# Editing a minibinder along a strand of CheW

A lone tyrosine is the only aromatic residue in this binding site on CheW, a coupling protein of bacterial chemotaxis. It sits on an exposed strand, with aliphatic side chains nearby and several arginines around the margins.

The target sequence: MANEEKEAGSREEQLVVFQLAEQTYGIGIASVYEIIRMETITRVPRTPDFVEGVINLRGKIIPVIDLCKRFNLEVSERTGASRIIIVDVGGNTIGMIVDAVSEVLRVPADSIEPPPPMIHGISAAYLRGIAILDSRLIILLNLDKILYEQEKSELNGFVLETA

The 92-residue starting binder: MSKFEEVLEKYGLTADDLKGSEPAKQLSDSSDSLLEEMEEDDVEMRFFKAKKDGNAYNLALEYDSDEDAFSLSVYVEDADGEPVDSKKYRLN

All structures and binding effects here were computed, and none has been tested by experiment.

The binder's first strand paired with that CheW strand. Binder Glu44 and Met45 made backbone hydrogen bonds with target Ile35, and binder Phe47 did so with the tyrosine, Tyr33. Phe47 also lay against a hydrophobic patch that included CheW's Val16, Ile29, Val32 and Val104. A script chose the edits, always to the binder, and each design was built on and compared with the current lead, initially the starting binder.

## p.Glu44Tyr + p.Asn58Ile

Predicted affinity fell with this pair. On the binder's first strand, Glu44 had formed salt bridges with CheW's Arg37 and Arg83. Tyrosine kept the backbone bond to target Ile35 and packed against that residue, but gave up the charge pairing. On the second strand, Ile58 touched target Ala30 as well as Ile29, while binder Pro83 lost contact with target Arg11. The lost salt bridges may have mattered, though neither edit was tested alone.

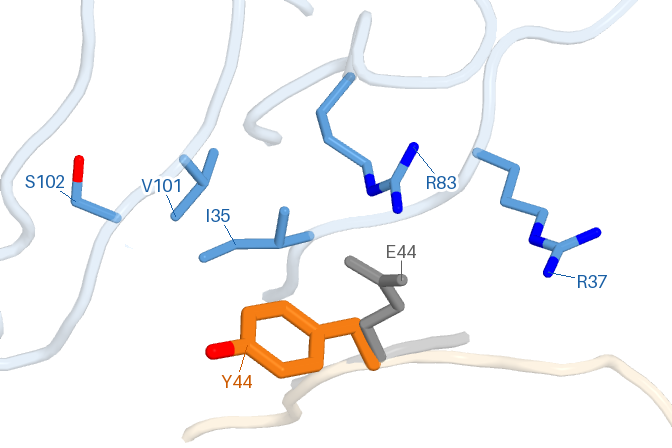
The p.Glu44Tyr edit near CheW's Ile35, Arg37 and Arg83, with the old side chain gray, the new one orange and target residues blue. Only one of the repeated predictions is pictured each time, with dashes for its possible hydrogen bonds; some don't hold up in repeat predictions, and the text doesn't count them.

## p.Glu22Ala + p.Pro23Gln + p.Asn58Thr

The modelled interface deteriorated. In a binder loop, Ala22 gave up a glancing contact with target Tyr33, and Gln23 gained a hydrogen bond to target Glu34. Thr58 rested on CheW's Ile29 as asparagine had. Elsewhere, binder Pro83 reached target Glu12, but binder Lys49 lost its hydrogen bond to the backbone of target Ala30. Removing a proline can loosen a loop, which might have offset the new bond.

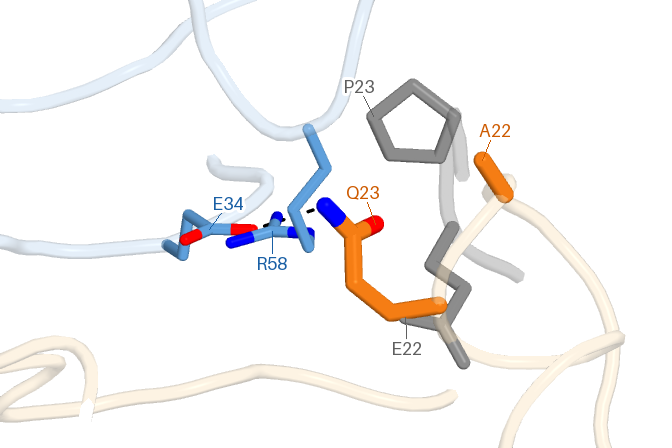
The p.Pro23Gln and p.Glu22Ala edits near CheW's Glu34 and Arg58, with the old binder laid onto the new pose.

## p.Arg46Gln + p.Tyr75Met + p.Asp80His

These edits were predicted to impair binding. Arg46, on the first strand, had formed a salt bridge with CheW's Glu34, whereas neutral glutamine only grazed it. On the third strand, Tyr75 had spread across target Gln14, Ile29, Val104 and Arg106, and the slimmer methionine kept only Gln14. In a loop, His80 lost the backbone hydrogen bond to target Arg11. Every edit removed something, so the cost could not be assigned to one.

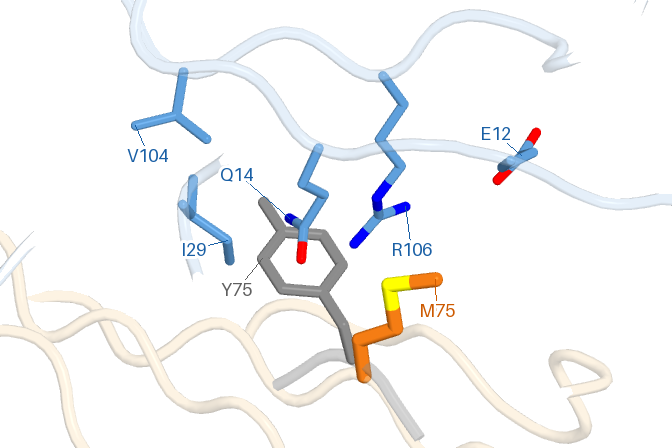
The p.Tyr75Met edit among CheW's Gln14, Ile29, Val104 and Arg106.

## p.Ala24Val + p.Ser86Asp

Predicted affinity stayed about level, and the starting binder remained the current lead. On the fourth strand, Asp86 replaced serine's hydrogen bond and packing against target Arg106 with a salt bridge. Val24, in a loop, picked up CheW's Lys60, while binder Tyr75 slipped off target Ile29. An exposed salt bridge competes with water, so it may have offered little beyond what serine supplied.

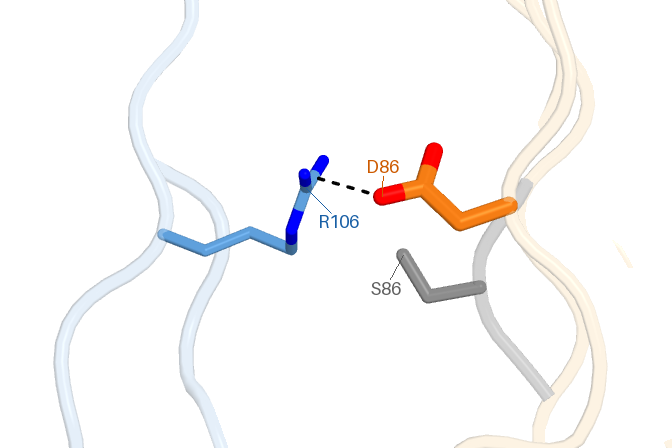
The p.Ser86Asp edit beside CheW's Arg106.

## p.Glu37Tyr + p.Tyr75Val + p.Asp80Leu

This combination was computed to be unfavorable. In the binder's second helix, Tyr37 lay against target Arg58 where glutamate had made a salt bridge. Leu80 only brushed target Arg11, and Val75, like methionine earlier, retained just Gln14. Both smaller replacements for Tyr75 thus left part of the hydrophobic patch uncovered. That suggested a role for the broad ring, although both came with an edit at Asp80.

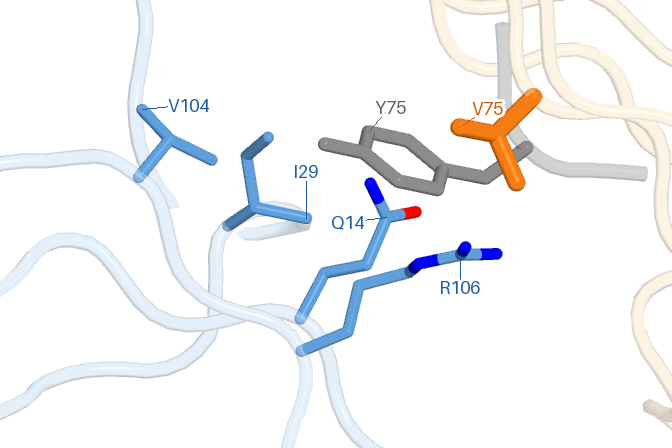
The p.Tyr75Val edit facing CheW's Gln14, Ile29, Val104 and Arg106.

## p.Glu44His + p.Asp53Asn + p.Glu82Arg

Binding was predicted to be essentially unchanged, so these edits were not kept. His44 gave up the salt bridges but hydrogen-bonded to CheW's Arg83 and packed against Ile35 and Val101. In the binder's loops, Arg82 traded a salt bridge with target Arg11 for contact with Ala8, and Asn53 made no lasting contact. Binder Asp42 also lost its backbone bond to target Arg37. Histidine's mix of polar and packing contacts may have compensated for the losses.

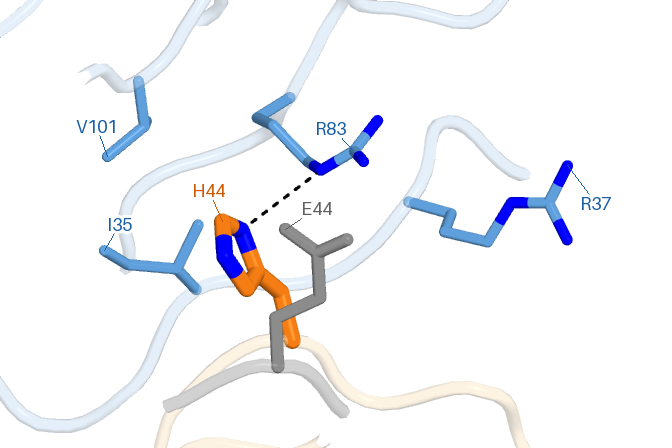
The p.Glu44His edit near CheW's Ile35, Arg37, Arg83 and Val101.

## p.Asp42Asn + p.Asn58Tyr

Predicted affinity rose, and this design became the current lead. In the loop before the first strand, Asn42 kept the backbone bond and packing with CheW's Arg37 and added another hydrogen bond to it, plausibly because an amide can both donate and accept. Tyr58 covered target Ile29 and Ala30, while binder Lys49 stopped packing on Ala30. A flat ring could suit this small helical surface, but isoleucine had reached the same residues, and the two edits shared the credit.

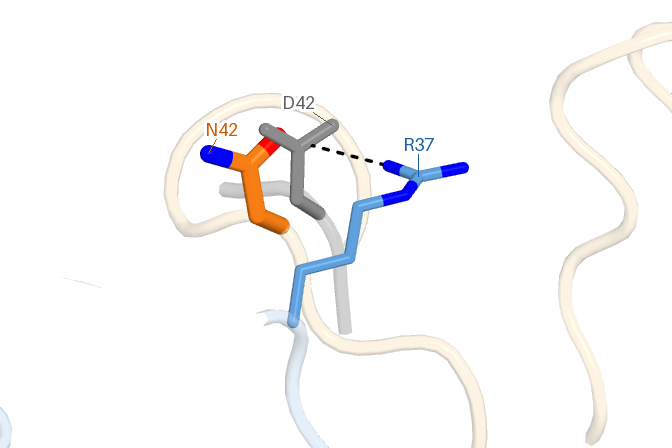
The p.Asp42Asn edit beside CheW's Arg37.

## p.Arg46Gln + p.Tyr58Ile

Against the new lead, predicted affinity was lower. Gln46 again lost the salt bridge to CheW's Glu34. It also removed a positive charge near target Arg58, but any relief was apparently insufficient. Ile58 still touched target Ile29 and Ala30, and binder Lys49 gained contacts with Ala30 and Val32. However, binder Phe47 and Tyr75 both left target Val104, and binder Glu37 lost its salt bridge, suggesting a subtly different fit.

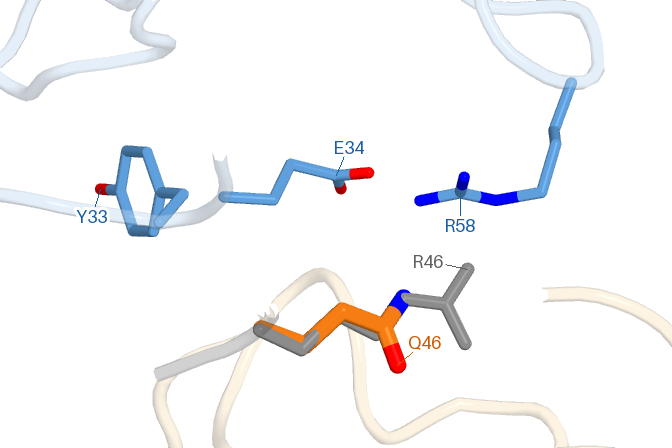
The p.Arg46Gln edit near CheW's Tyr33, Glu34 and Arg58.

## p.Gln26Asn + p.Glu44Phe

This pair was predicted to impair binding. Phe44 preserved the strand pairing and packed against target Ile35 and Val101, but abandoned Arg37 and Arg83. Binder Asn42 also lost its added hydrogen bond to target Arg37, and Asn26, in a loop, only skimmed target Arg58. Much like tyrosine before it, phenylalanine engaged neither arginine, which may have been the cost.

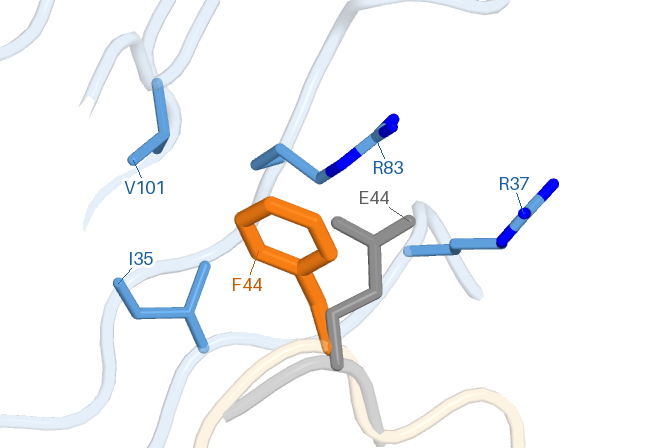
The p.Glu44Phe edit among CheW's Ile35, Arg37, Arg83 and Val101.

## p.Gln26Asn + p.Tyr58Trp

The modelled interface deteriorated here too. Asn26 made no stable contact, and Trp58 covered target Ile29 and Ala30 as tyrosine had. Its neighbors fared less well: binder Lys49 lost its bond to the Ala30 backbone, and Tyr75 came off Ile29. The larger indole may have crowded them, although p.Gln26Asn appeared in both this design and the previous one and could have carried its own penalty.

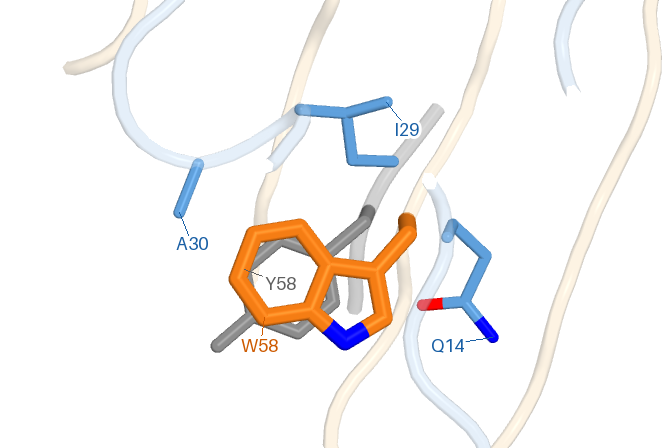
The p.Tyr58Trp edit near CheW's Gln14, Ile29 and Ala30.

## p.Asp64Asn + p.Ser71Thr + p.Glu77Lys

The modelled interface improved, and all three edits entered the current lead. On the third strand, Glu77 had hardly reached CheW's Glu12 and Gln14. Lys77 hydrogen-bonded to Gln14 and to the backbone of Glu12, placing a long, positive donor beside an acidic stretch of the target. Asn64 and Thr71, on the second and third strands, made no lasting target contact, and binder Glu37 lost its salt bridge to target Arg58. Lysine was the likeliest contributor, though it was not tested alone.

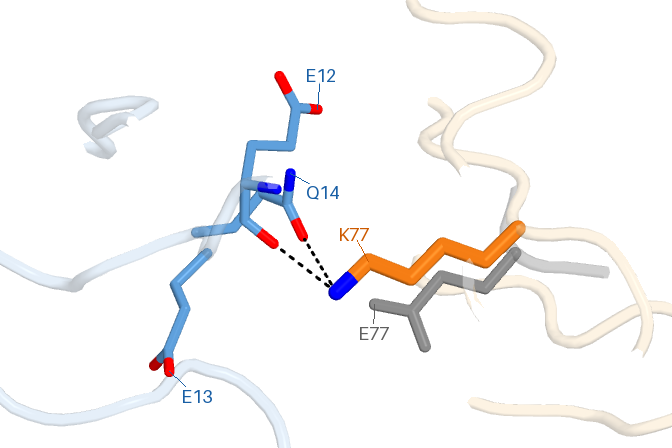
The p.Glu77Lys edit beside CheW's Glu12, Glu13 and Gln14.

## p.Ser31Asp + p.Leu35Ala

Predicted affinity was higher, making this the current lead. Both positions lay in the binder's second helix, and neither held a steady contact with CheW before or after. Binder Asn42 gained a hydrogen bond to the backbone of target Arg37, while binder Phe47 lost contact with Glu34 and binder Ser65 lost its bond to Arg37. These shifts did not clearly explain the gain, which may have come indirectly from how the helix settled.

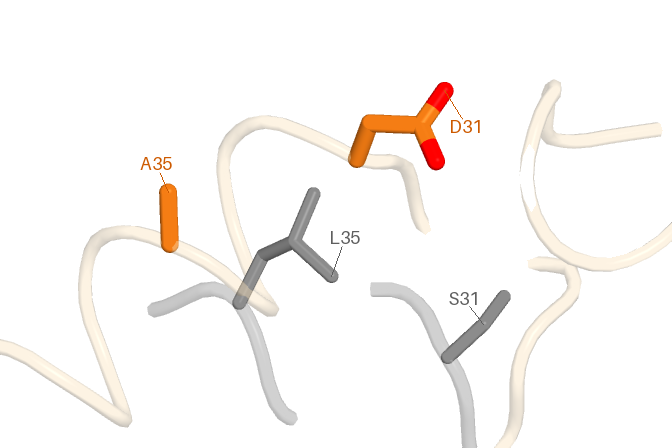
The p.Ser31Asp and p.Leu35Ala edits, with the old binder laid onto the new pose and no target residue near enough to draw.

## p.Glu39Phe + p.Lys49Trp

These edits were computed to be unfavorable. In the second helix, binder Glu39 had formed a salt bridge with CheW's Arg37, and phenylalanine offered only a backbone hydrogen bond. On the first strand, Trp49 packed against target Tyr33 but gave up lysine's bond to the Ala30 backbone. Binder Asp41 also lost its salt bridge to target Arg58, while Glu82 gained packing on Arg11. The added packing apparently did not repay the polar losses.

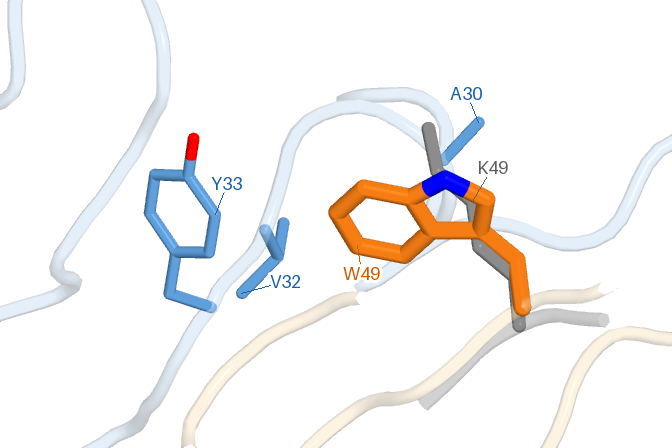
The p.Lys49Trp edit near CheW's Ala30, Val32 and Tyr33.

## p.Glu44Leu + p.Glu82Gln

Predicted affinity hardly moved, and the current lead stood. Leu44 could form no salt bridges, yet it packed against CheW's Ile35, Arg37 and Arg83. Gln82 exchanged a hydrogen bond to target Ser10 for packing on Arg11, and binder Asn42 lost its newest bond to the Arg37 backbone. Glutamate, histidine and leucine at 44 all touched Arg83, unlike tyrosine and phenylalanine, so staying in contact may have mattered more than charge.

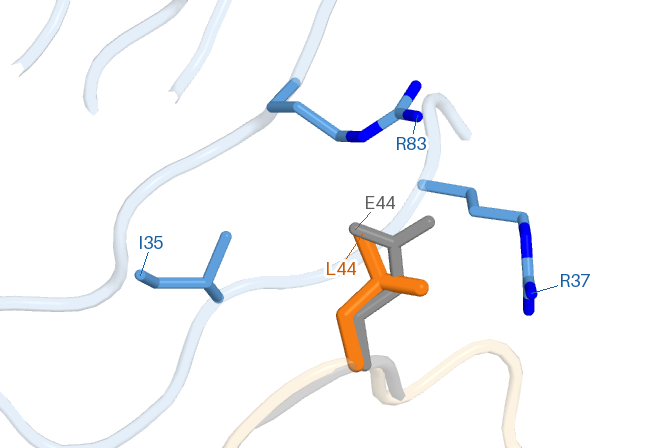
The p.Glu44Leu edit against CheW's Ile35, Arg37 and Arg83.

## p.Lys49Arg + p.Glu82Asp

These conservative edits were computed to be roughly neutral and were not carried forward. Arg49 donated a hydrogen bond to the backbone of target Ala30, as lysine had. Asp82 swapped the bond to target Ser10 for a salt bridge with Arg11. Every design that varied position 82 came out about level, suggesting that this loop position was permissive.

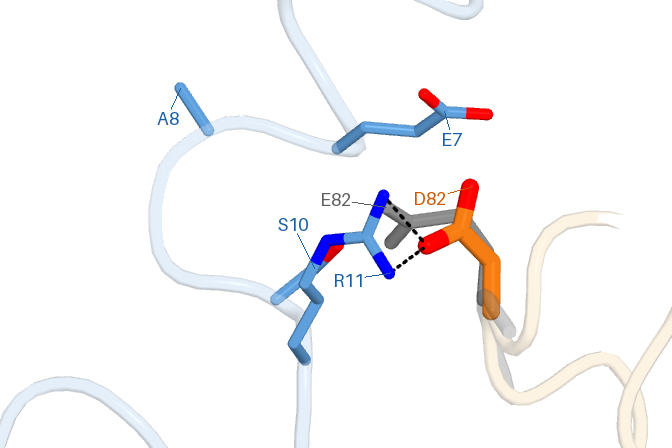
The p.Glu82Asp edit near CheW's Glu7, Ala8, Ser10 and Arg11.

## The resulting binder

The best design carried p.Ser31Asp + p.Leu35Ala + p.Asp42Asn + p.Asn58Tyr + p.Asp64Asn + p.Ser71Thr + p.Glu77Lys. Its predicted affinity was far higher than the starting binder's, and its interface was modelled with confidence.

Its sequence: MSKFEEVLEKYGLTADDLKGSEPAKQLSDSDDSLAEEMEEDNVEMRFFKAKKDGNAYYLALEYNSDEDAFTLSVYVKDADGEPVDSKKYRLN

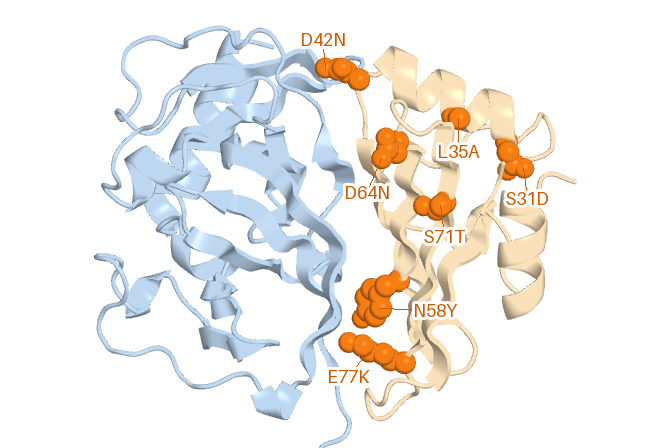
The whole final complex, with CheW pale blue, the binder pale orange and side chains that differ from the start as orange spheres.

## What CheW wants from a binder

The predictions favor a binder strand whose backbone pairs with CheW's Tyr33 and Ile35, with aromatic cover for the adjoining hydrophobic patch. Binder Phe47, never edited, filled its center, while Tyr58 covered target Ile29 and Ala30 and Tyr75 reached across to Val104 and Arg106.

Around that core, they favor matched polar partners on the binder: Asn42 and an acid at 39 for target Arg37, Arg46 for Glu34, lysine or arginine at 49 for the Ala30 backbone, and Lys77 for Glu12 and Gln14. Binder position 44 appears to need a side chain that still reaches target Arg83, whether glutamate, histidine or leucine. Positions 82 and 86 look more tolerant.

The predictions argue against tyrosine or phenylalanine at 44, glutamine at 46, smaller side chains at 75, isoleucine or tryptophan in place of Tyr58, and bulky rings at 39 and 49. Because edits always came in groups, each preference remains an inference.